Nanobody changes at the surface of Ten1

A tyrosine on a strand, near an isoleucine in a loop and an arginine in a helix, marks this site on Ten1, a CST complex subunit from Dothideomycetes. Nothing here is measured: every structure and outcome is a computed prediction.

Target: MSGPVPSNLVLLGDLGKCAPGTKVRFLGCVEEYVIKTGTLRLKHDFSASSAPVVANVDIEHVLERVKRSDLELGTWLNVIGHVEHRPEKGVFIQAVAIWDAGNVDLKAYEKAVEKRKEVG

Starting nanobody: QVQLVEYGGGSVQAGGYLRLSCVASGSTSKIKIHGWYRQAPGKERELVASINTLDFTEYADSVKGRFTISRDNAKNTVYLQMNSLKPEDTAVYYCAAKVTLSSDDAYWGQGTQVTVSS

The two are predicted to dock like this:
Amino acid sequence: MSGPVPSNLVLLGDLGKCAPGTKVRFLGCVEEYVIKTGTLRLKHDFSASSAPVVANVDIEHVLERVKRSDLELGTWLNVIGHVEHRPEKGVFIQAVAIWDAGNVDLKAYEKAVEKRKEVG
Amino acid sequence: QVQLVEYGGGSVQAGGYLRLSCVASGSTSKIKIHGWYRQAPGKERELVASINTLDFTEYADSVKGRFTISRDNAKNTVYLQMNSLKPEDTAVYYCAAKVTLSSDDAYWGQGTQVTVSS
Repeated sequence: MSGPVPSNLVLLGDLGKCAPGTKVRFLGCVEEYVIKTGTLRLKHDFSASSAPVVANVDIEHVLERVKRSDLELGTWLNVIGHVEHRPEKGVFIQAVAIWDAGNVDLKAYEKAVEKRKEVG
Repeated sequence: QVQLVEYGGGSVQAGGYLRLSCVASGSTSKIKIHGWYRQAPGKERELVASINTLDFTEYADSVKGRFTISRDNAKNTVYLQMNSLKPEDTAVYYCAAKVTLSSDDAYWGQGTQVTVSS
């Protein structure tokens, strides 16, 4: 019996450091939804002192499981997906799941990510 | 696997109104995006409006505020309401449907002529 492949809990800003194919879980805030390509662009205002990093999340294969409210500007989402590096497009994630994060505590999330790095 | 038929084209005076319909048949549950495109003589086909399964829409800048795309899932029909028509809107209008977003492939209707007289 096999279980689901575990995902690496990461910060959106660190997705570019992940190897292609890595299964990740991260938080992001909807900045734009590109209808033509099924691409959801997410930001994290985590590091105000640097240029914001945008994650491009391909939601084509999860589209029937998302609600309209999940894709509205300013919504915080959990994302599970696989990392793809597309140099001309930036960080690209092939979504396996997305869902509304609700009232997210960004500081608690940061601590959880840092703790996962210490363990491994 | 998807067939599209456009209705509602015709001739109107500038400032007038038309409503186009696109009726889809076949594997319509697989459609992820419907779109309206237009092609004027000597010009490339251009996107006018698109709508996805969650009713998110996109419009060409030249038609924003004047055209509205909508859909009726029960009738497998997509509409383009065209208000405040200008002679520059004269073109053949095509309905399109995409079942795969990672490809440029689309199903197309035969097109319907819209002519706007000054």

Numbering is sequential along each chain, not by an antibody scheme. Initially, the binder's F56 rests against target Y33, I35, R68 and L71, while its K32 and L101 meet target E60. Each trial alters the running best, at first the starting nanobody.

Q: In the model, do I to T at position 33 and E to Q at position 58 tighten or loosen the complex?

A: They loosen it greatly, leaving no reliable placement. In CDR1, the binder's I33 lies against target I35 and K36; in CDR2, its E58 only grazes target I35. Smaller, polar threonine may cover that patch poorly, but the changes cannot be separated.

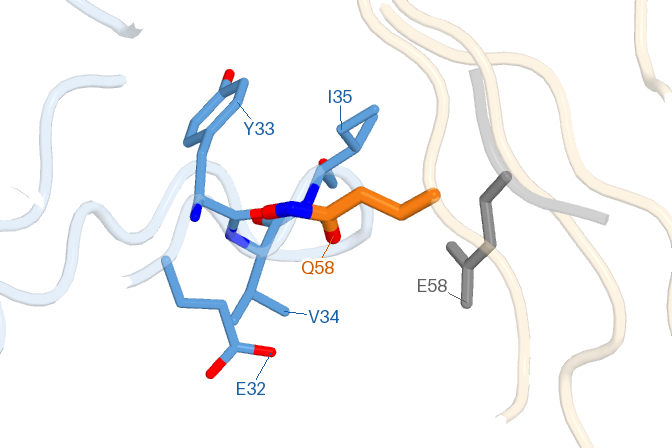
E58Q near target Y33 and I35, with the old side chain gray, the new one orange and target residues blue. These views use one predicted model apiece and draw its polar contacts as dashes; some don't hold up in repeat predictions, and the text doesn't count them.

Q: Say we put in K to H at position 32 and T to M at position 53. Gain, loss, or no real change?

A: No real change is predicted, so the running best stays. In CDR1, histidine trades lysine's salt bridge with target E60 for a hydrogen bond to its backbone and contact with target L63. In CDR2, methionine leans on target L63 and E64, where threonine hardly reaches. These gains may offset the lost charge pair.

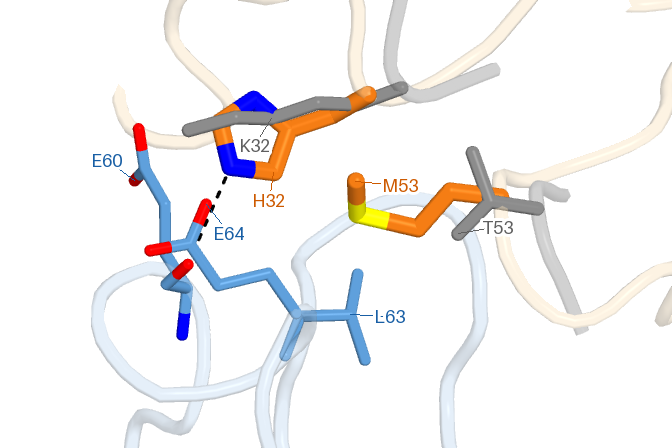
K32H and T53M with target E60, L63 and E64.

Q: Is the variant with D to N at position 55 and L to W at position 101 predicted to bind more strongly?

A: No, far more weakly, with no trustworthy pose. The binder's D55, in CDR2, makes a backbone hydrogen bond to target R68, which asparagine could keep. Its L101, in CDR3, fits against target T37 and E60, where tryptophan may be too bulky.

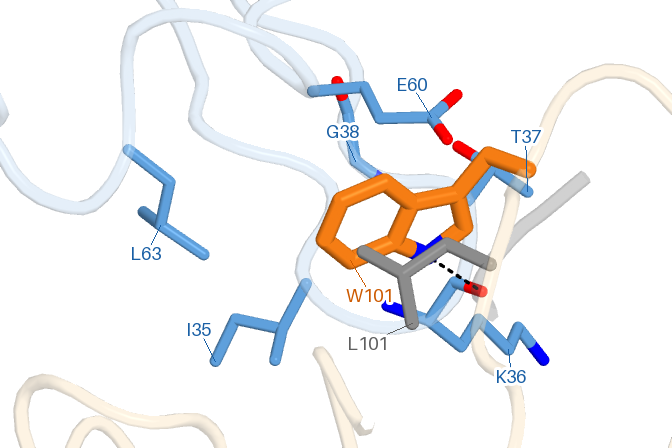
L101W with target T37, G38 and E60.

Q: Do D to N at position 55 and T to L at position 100 tighten or loosen the modelled complex?

A: They tighten it, and both enter the running best. The backbone bond to target R68 survives, position 100 in CDR3 still just brushes target E60, and the binder's E58 settles against target I35. Neither change earns sole credit, but tolerance of asparagine points to tryptophan as the previous trial's problem.

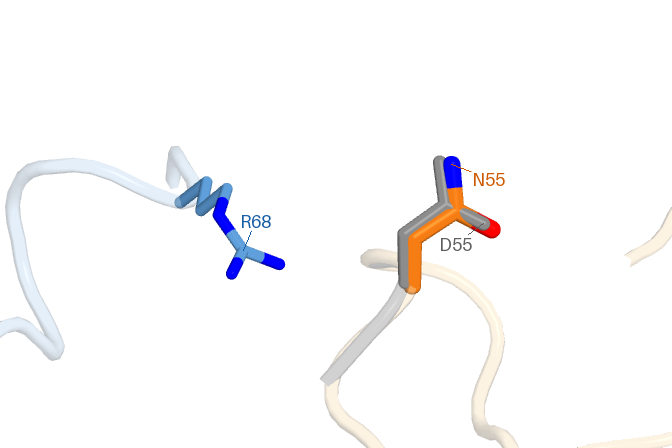
D55N beside target R68.

Q: Suppose we make I to L at position 33 and N to G at position 55. Gain, loss, or no real change?

A: No real change in the prediction, so neither is kept. Leucine touches target I35 as isoleucine does. Glycine retains the bond to target R68, a backbone interaction that needs no side chain.

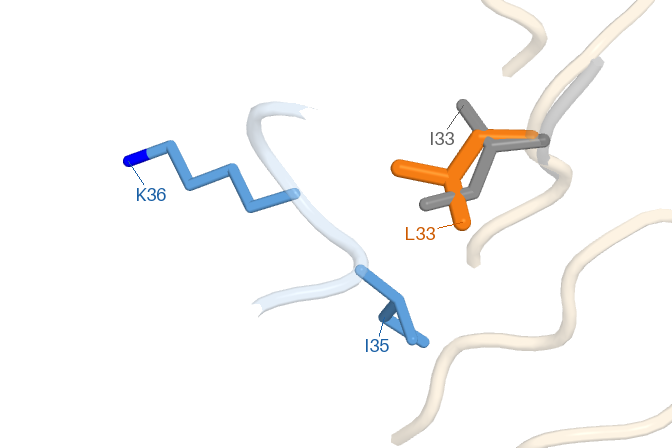
I33L with target I35 and K36.

Q: With K to H at position 32 and N to A at position 55, is stronger binding expected?

A: No, much weaker, and the model finds no dependable arrangement. The salt bridge to target E60 is removed, though histidine is tolerated in an earlier pairing. Position 55 may need a backbone turn that suits glycine, asparagine and aspartate better than alanine, but the contacts do not settle this.

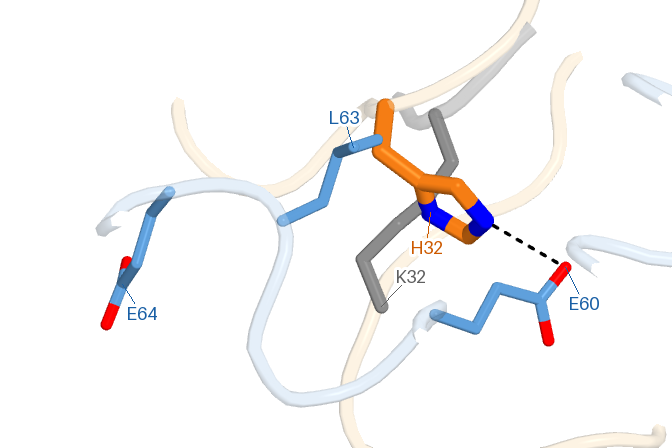
K32H with target E60, L63 and E64.

Q: In the model, do I to L at position 33 and E to D at position 58 tighten or loosen the complex?

A: They tighten it, and both are carried forward. Leucine reaches target K36 as well as I35, while the shorter aspartate stays against target I35. The broader contact may help, though leucine brings no gain when paired with glycine at position 55.

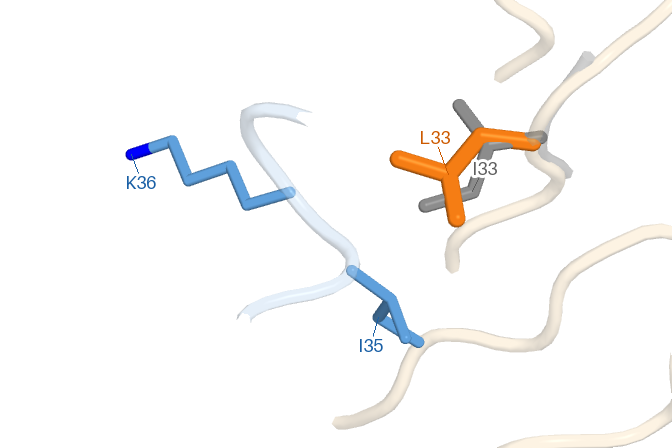
I33L beside target I35 and K36.

Q: Say we engineer D to I at position 58 and L to R at position 101. Gain, loss, or no real change?

A: A large predicted loss, with no credible pose. Isoleucine could in principle suit the nonpolar target I35 that aspartate touches. Arginine puts a long, charged chain in leucine's place by target T37 and E60 and is the likelier cause, despite that glutamate's opposite charge.

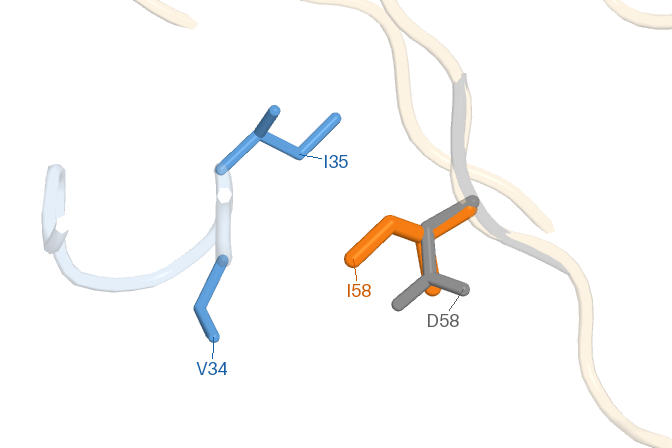
D58I near target V34 and I35, with the variant laid onto the earlier design's pose.

Q: Is the variant with N to S at position 52 and F to S at position 56 predicted to bind more strongly?

A: No, far more weakly; the model cannot place it with assurance. In CDR2, the binder's N52 hydrogen-bonds to target Y33, and its F56 spans target Y33, I35, R68 and L71. Serine may be too short for the first job and offers little nonpolar surface for the second.

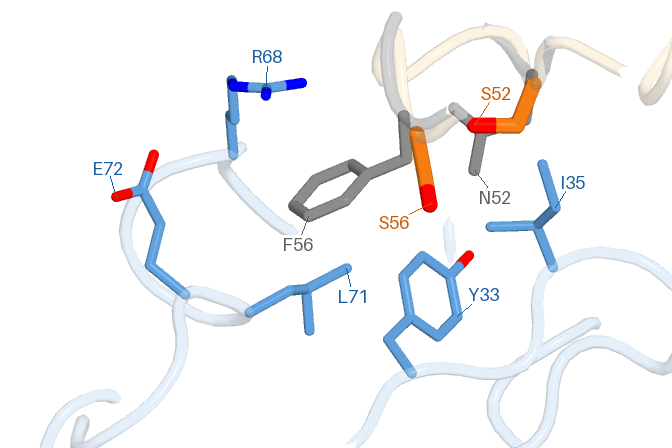
F56S and N52S with target Y33, I35, R68 and L71, the variant laid onto the earlier design's pose.

Q: Do N to D at position 52 and L to N at position 100 tighten or loosen the computed complex?

A: They tighten it, and both join the running best. Aspartate keeps the hydrogen bond to target Y33 and adds contact with target I35, while position 100 still only skims target E60. A carboxylate may accept that bond better, or asparagine may suit a largely unengaged position.

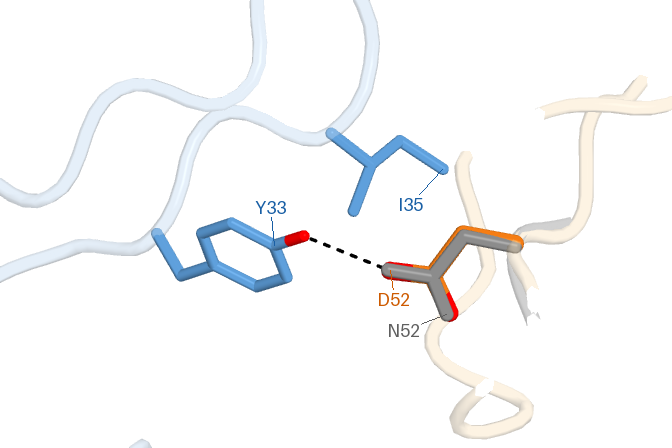
N52D with target Y33 and I35.

Q: Suppose we make L to V at position 33 and L to E at position 101. Gain, loss, or no real change?

A: A heavy loss in the model, which yields no reliable complex. Valine shortens the side chain covering target I35 and K36. Glutamate brings a negative charge to leucine's place beside target E60, so repulsion is plausible. Either could be responsible.

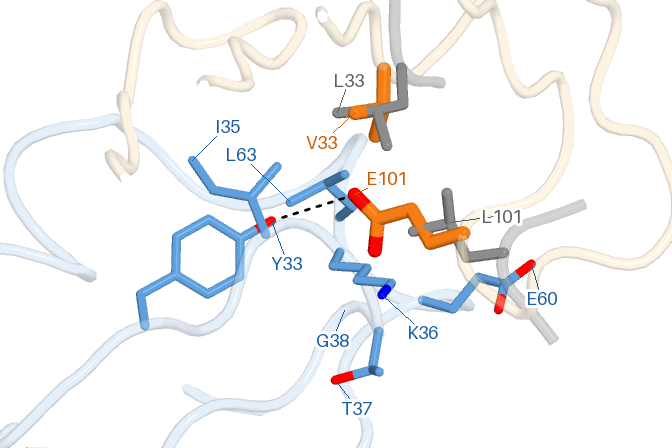
L101E and L33V with target I35, K36, T37 and E60.

Q: With T to M at position 57 and L to Q at position 101, is stronger binding expected?

A: No, much weaker. In CDR2, methionine merely grazes target I35, like threonine. Glutamine keeps leucine's contacts, touches target G38 and hydrogen-bonds to the backbone of target I35. But the binder's K32 swaps its salt bridge with target E60 for a bond to that residue's backbone, and its D52 leaves target I35. New bonds apparently do not make up for leucine's nonpolar fit.

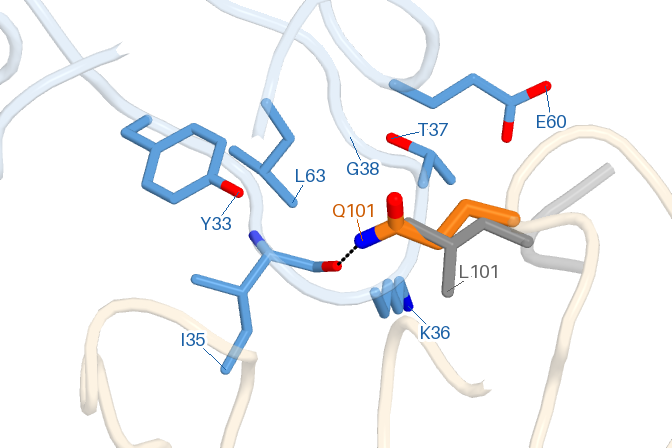
L101Q with target I35, T37, G38 and E60.

Q: In the model, do D to S at position 52 and L to R at position 101 tighten or loosen the complex?

A: They loosen it sharply, and no convincing pose emerges. Aspartate's bond to target Y33 and leucine's fit against target T37 and E60 are both at stake. Each change also appears in an earlier large loss, but neither is tested alone.

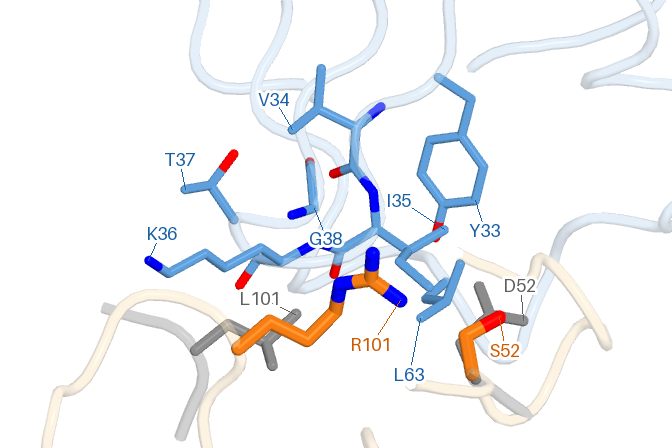
L101R and D52S with target Y33, I35 and T37, the variant laid onto the earlier design's pose.

Q: Say we put in L to I at position 54 and V to T at position 99. Gain, loss, or no real change?

A: A predicted loss. In CDR2, leucine rests on target R68 and bonds to it through the backbone; isoleucine gives up both and touches target V66 and L71. Position 99, in CDR3, stays on the fringe of target E60. Isoleucine's branch near the backbone may disturb the loop.

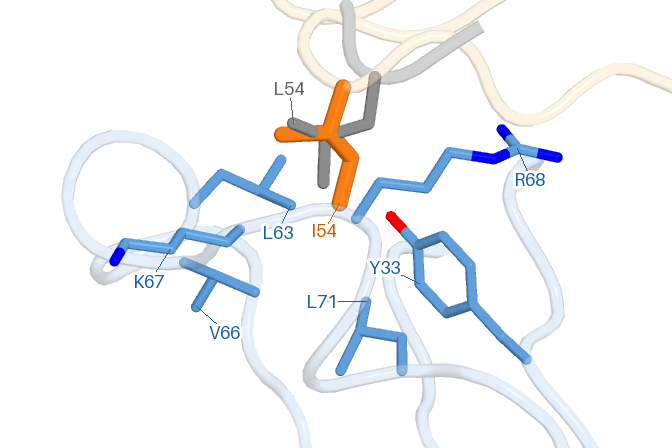
L54I with target V66, R68 and L71.

Q: Is the variant with N to D at position 55 and D to E at position 58 predicted to bind more strongly?

A: No, it appears comparable and is not kept. Restoring these starting residues preserves the backbone bond to target R68 and the contact with target I35. This suggests that neither position alone drives the earlier gains.

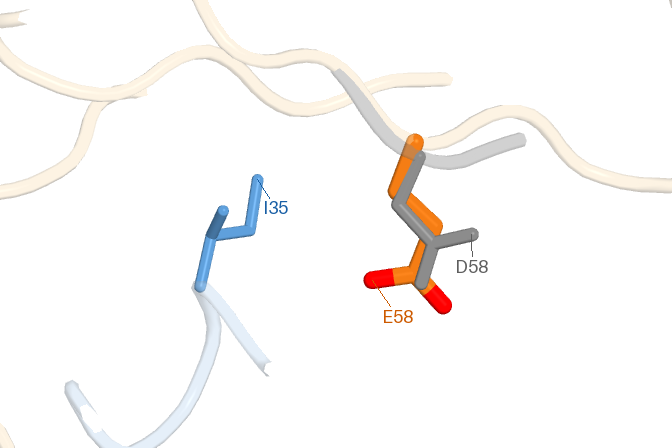
D58E beside target I35.

Q: Do T to F at position 53 and A to Y at position 106 tighten or loosen the modelled complex?

A: They loosen it. Neither original residue, in CDR2 and CDR3 respectively, holds a lasting contact. Phenylalanine just brushes target E64, and tyrosine target K36. The rings add little interface, and the contacts do not explain the loss.

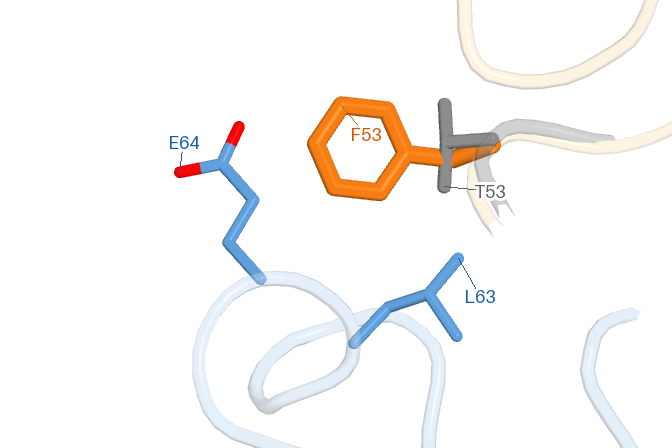
T53F with target L63 and E64.

Q: Suppose we make F to E at position 56 and L to Y at position 101. Gain, loss, or no real change?

A: A large predicted loss, without a dependable pose. Glutamate puts charge where the ring covers target Y33, I35, R68 and L71, a mostly nonpolar surface. Tyrosine may be too large for leucine's place by target T37 and E60.

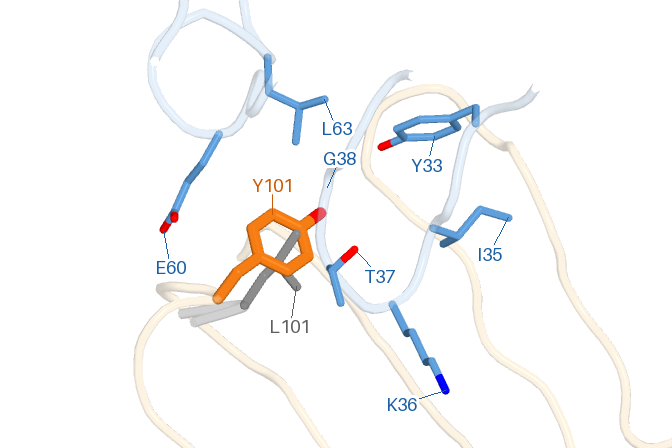
L101Y with target T37, G38 and E60.

The overall best comes from the tenth trial and is predicted to bind far better than the start, with moderate confidence in its interface. It carries L33, D52, N55, D58 and N100.

Final nanobody: QVQLVEYGGGSVQAGGYLRLSCVASGSTSKIKLHGWYRQAPGKERELVASIDTLNFTDYADSVKGRFTISRDNAKNTVYLQMNSLKPEDTAVYYCAAKVNLSSDDAYWGQGTQVTVSS

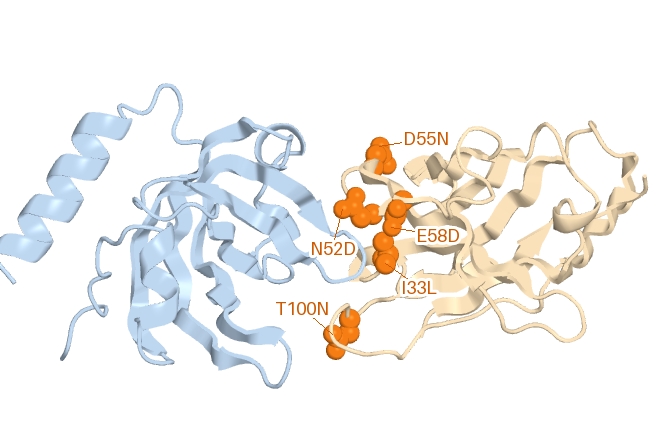
The whole final complex, target pale blue and binder pale orange, with side chains that differ from the start as orange spheres.

Although changes are only tested in pairs, the predictions favor two nonpolar anchors on the binder: F56 against target Y33, I35, R68 and L71, and L101 against target T37 and E60. Around them they favor leucine at 33 over target I35 and K36, aspartate at 52 bonding to target Y33, and lysine at 32 pairing with target E60. Leucine at 54 and asparagine, aspartate or glycine at 55 keep the backbone bonds to target R68, and either acidic residue serves at 58. The predictions disfavor variants with aromatic, charged or polar residues at 101, serine or glutamate at 56, smaller residues at 33 or 52, isoleucine at 54, alanine at 55, or added rings at 53 and 106.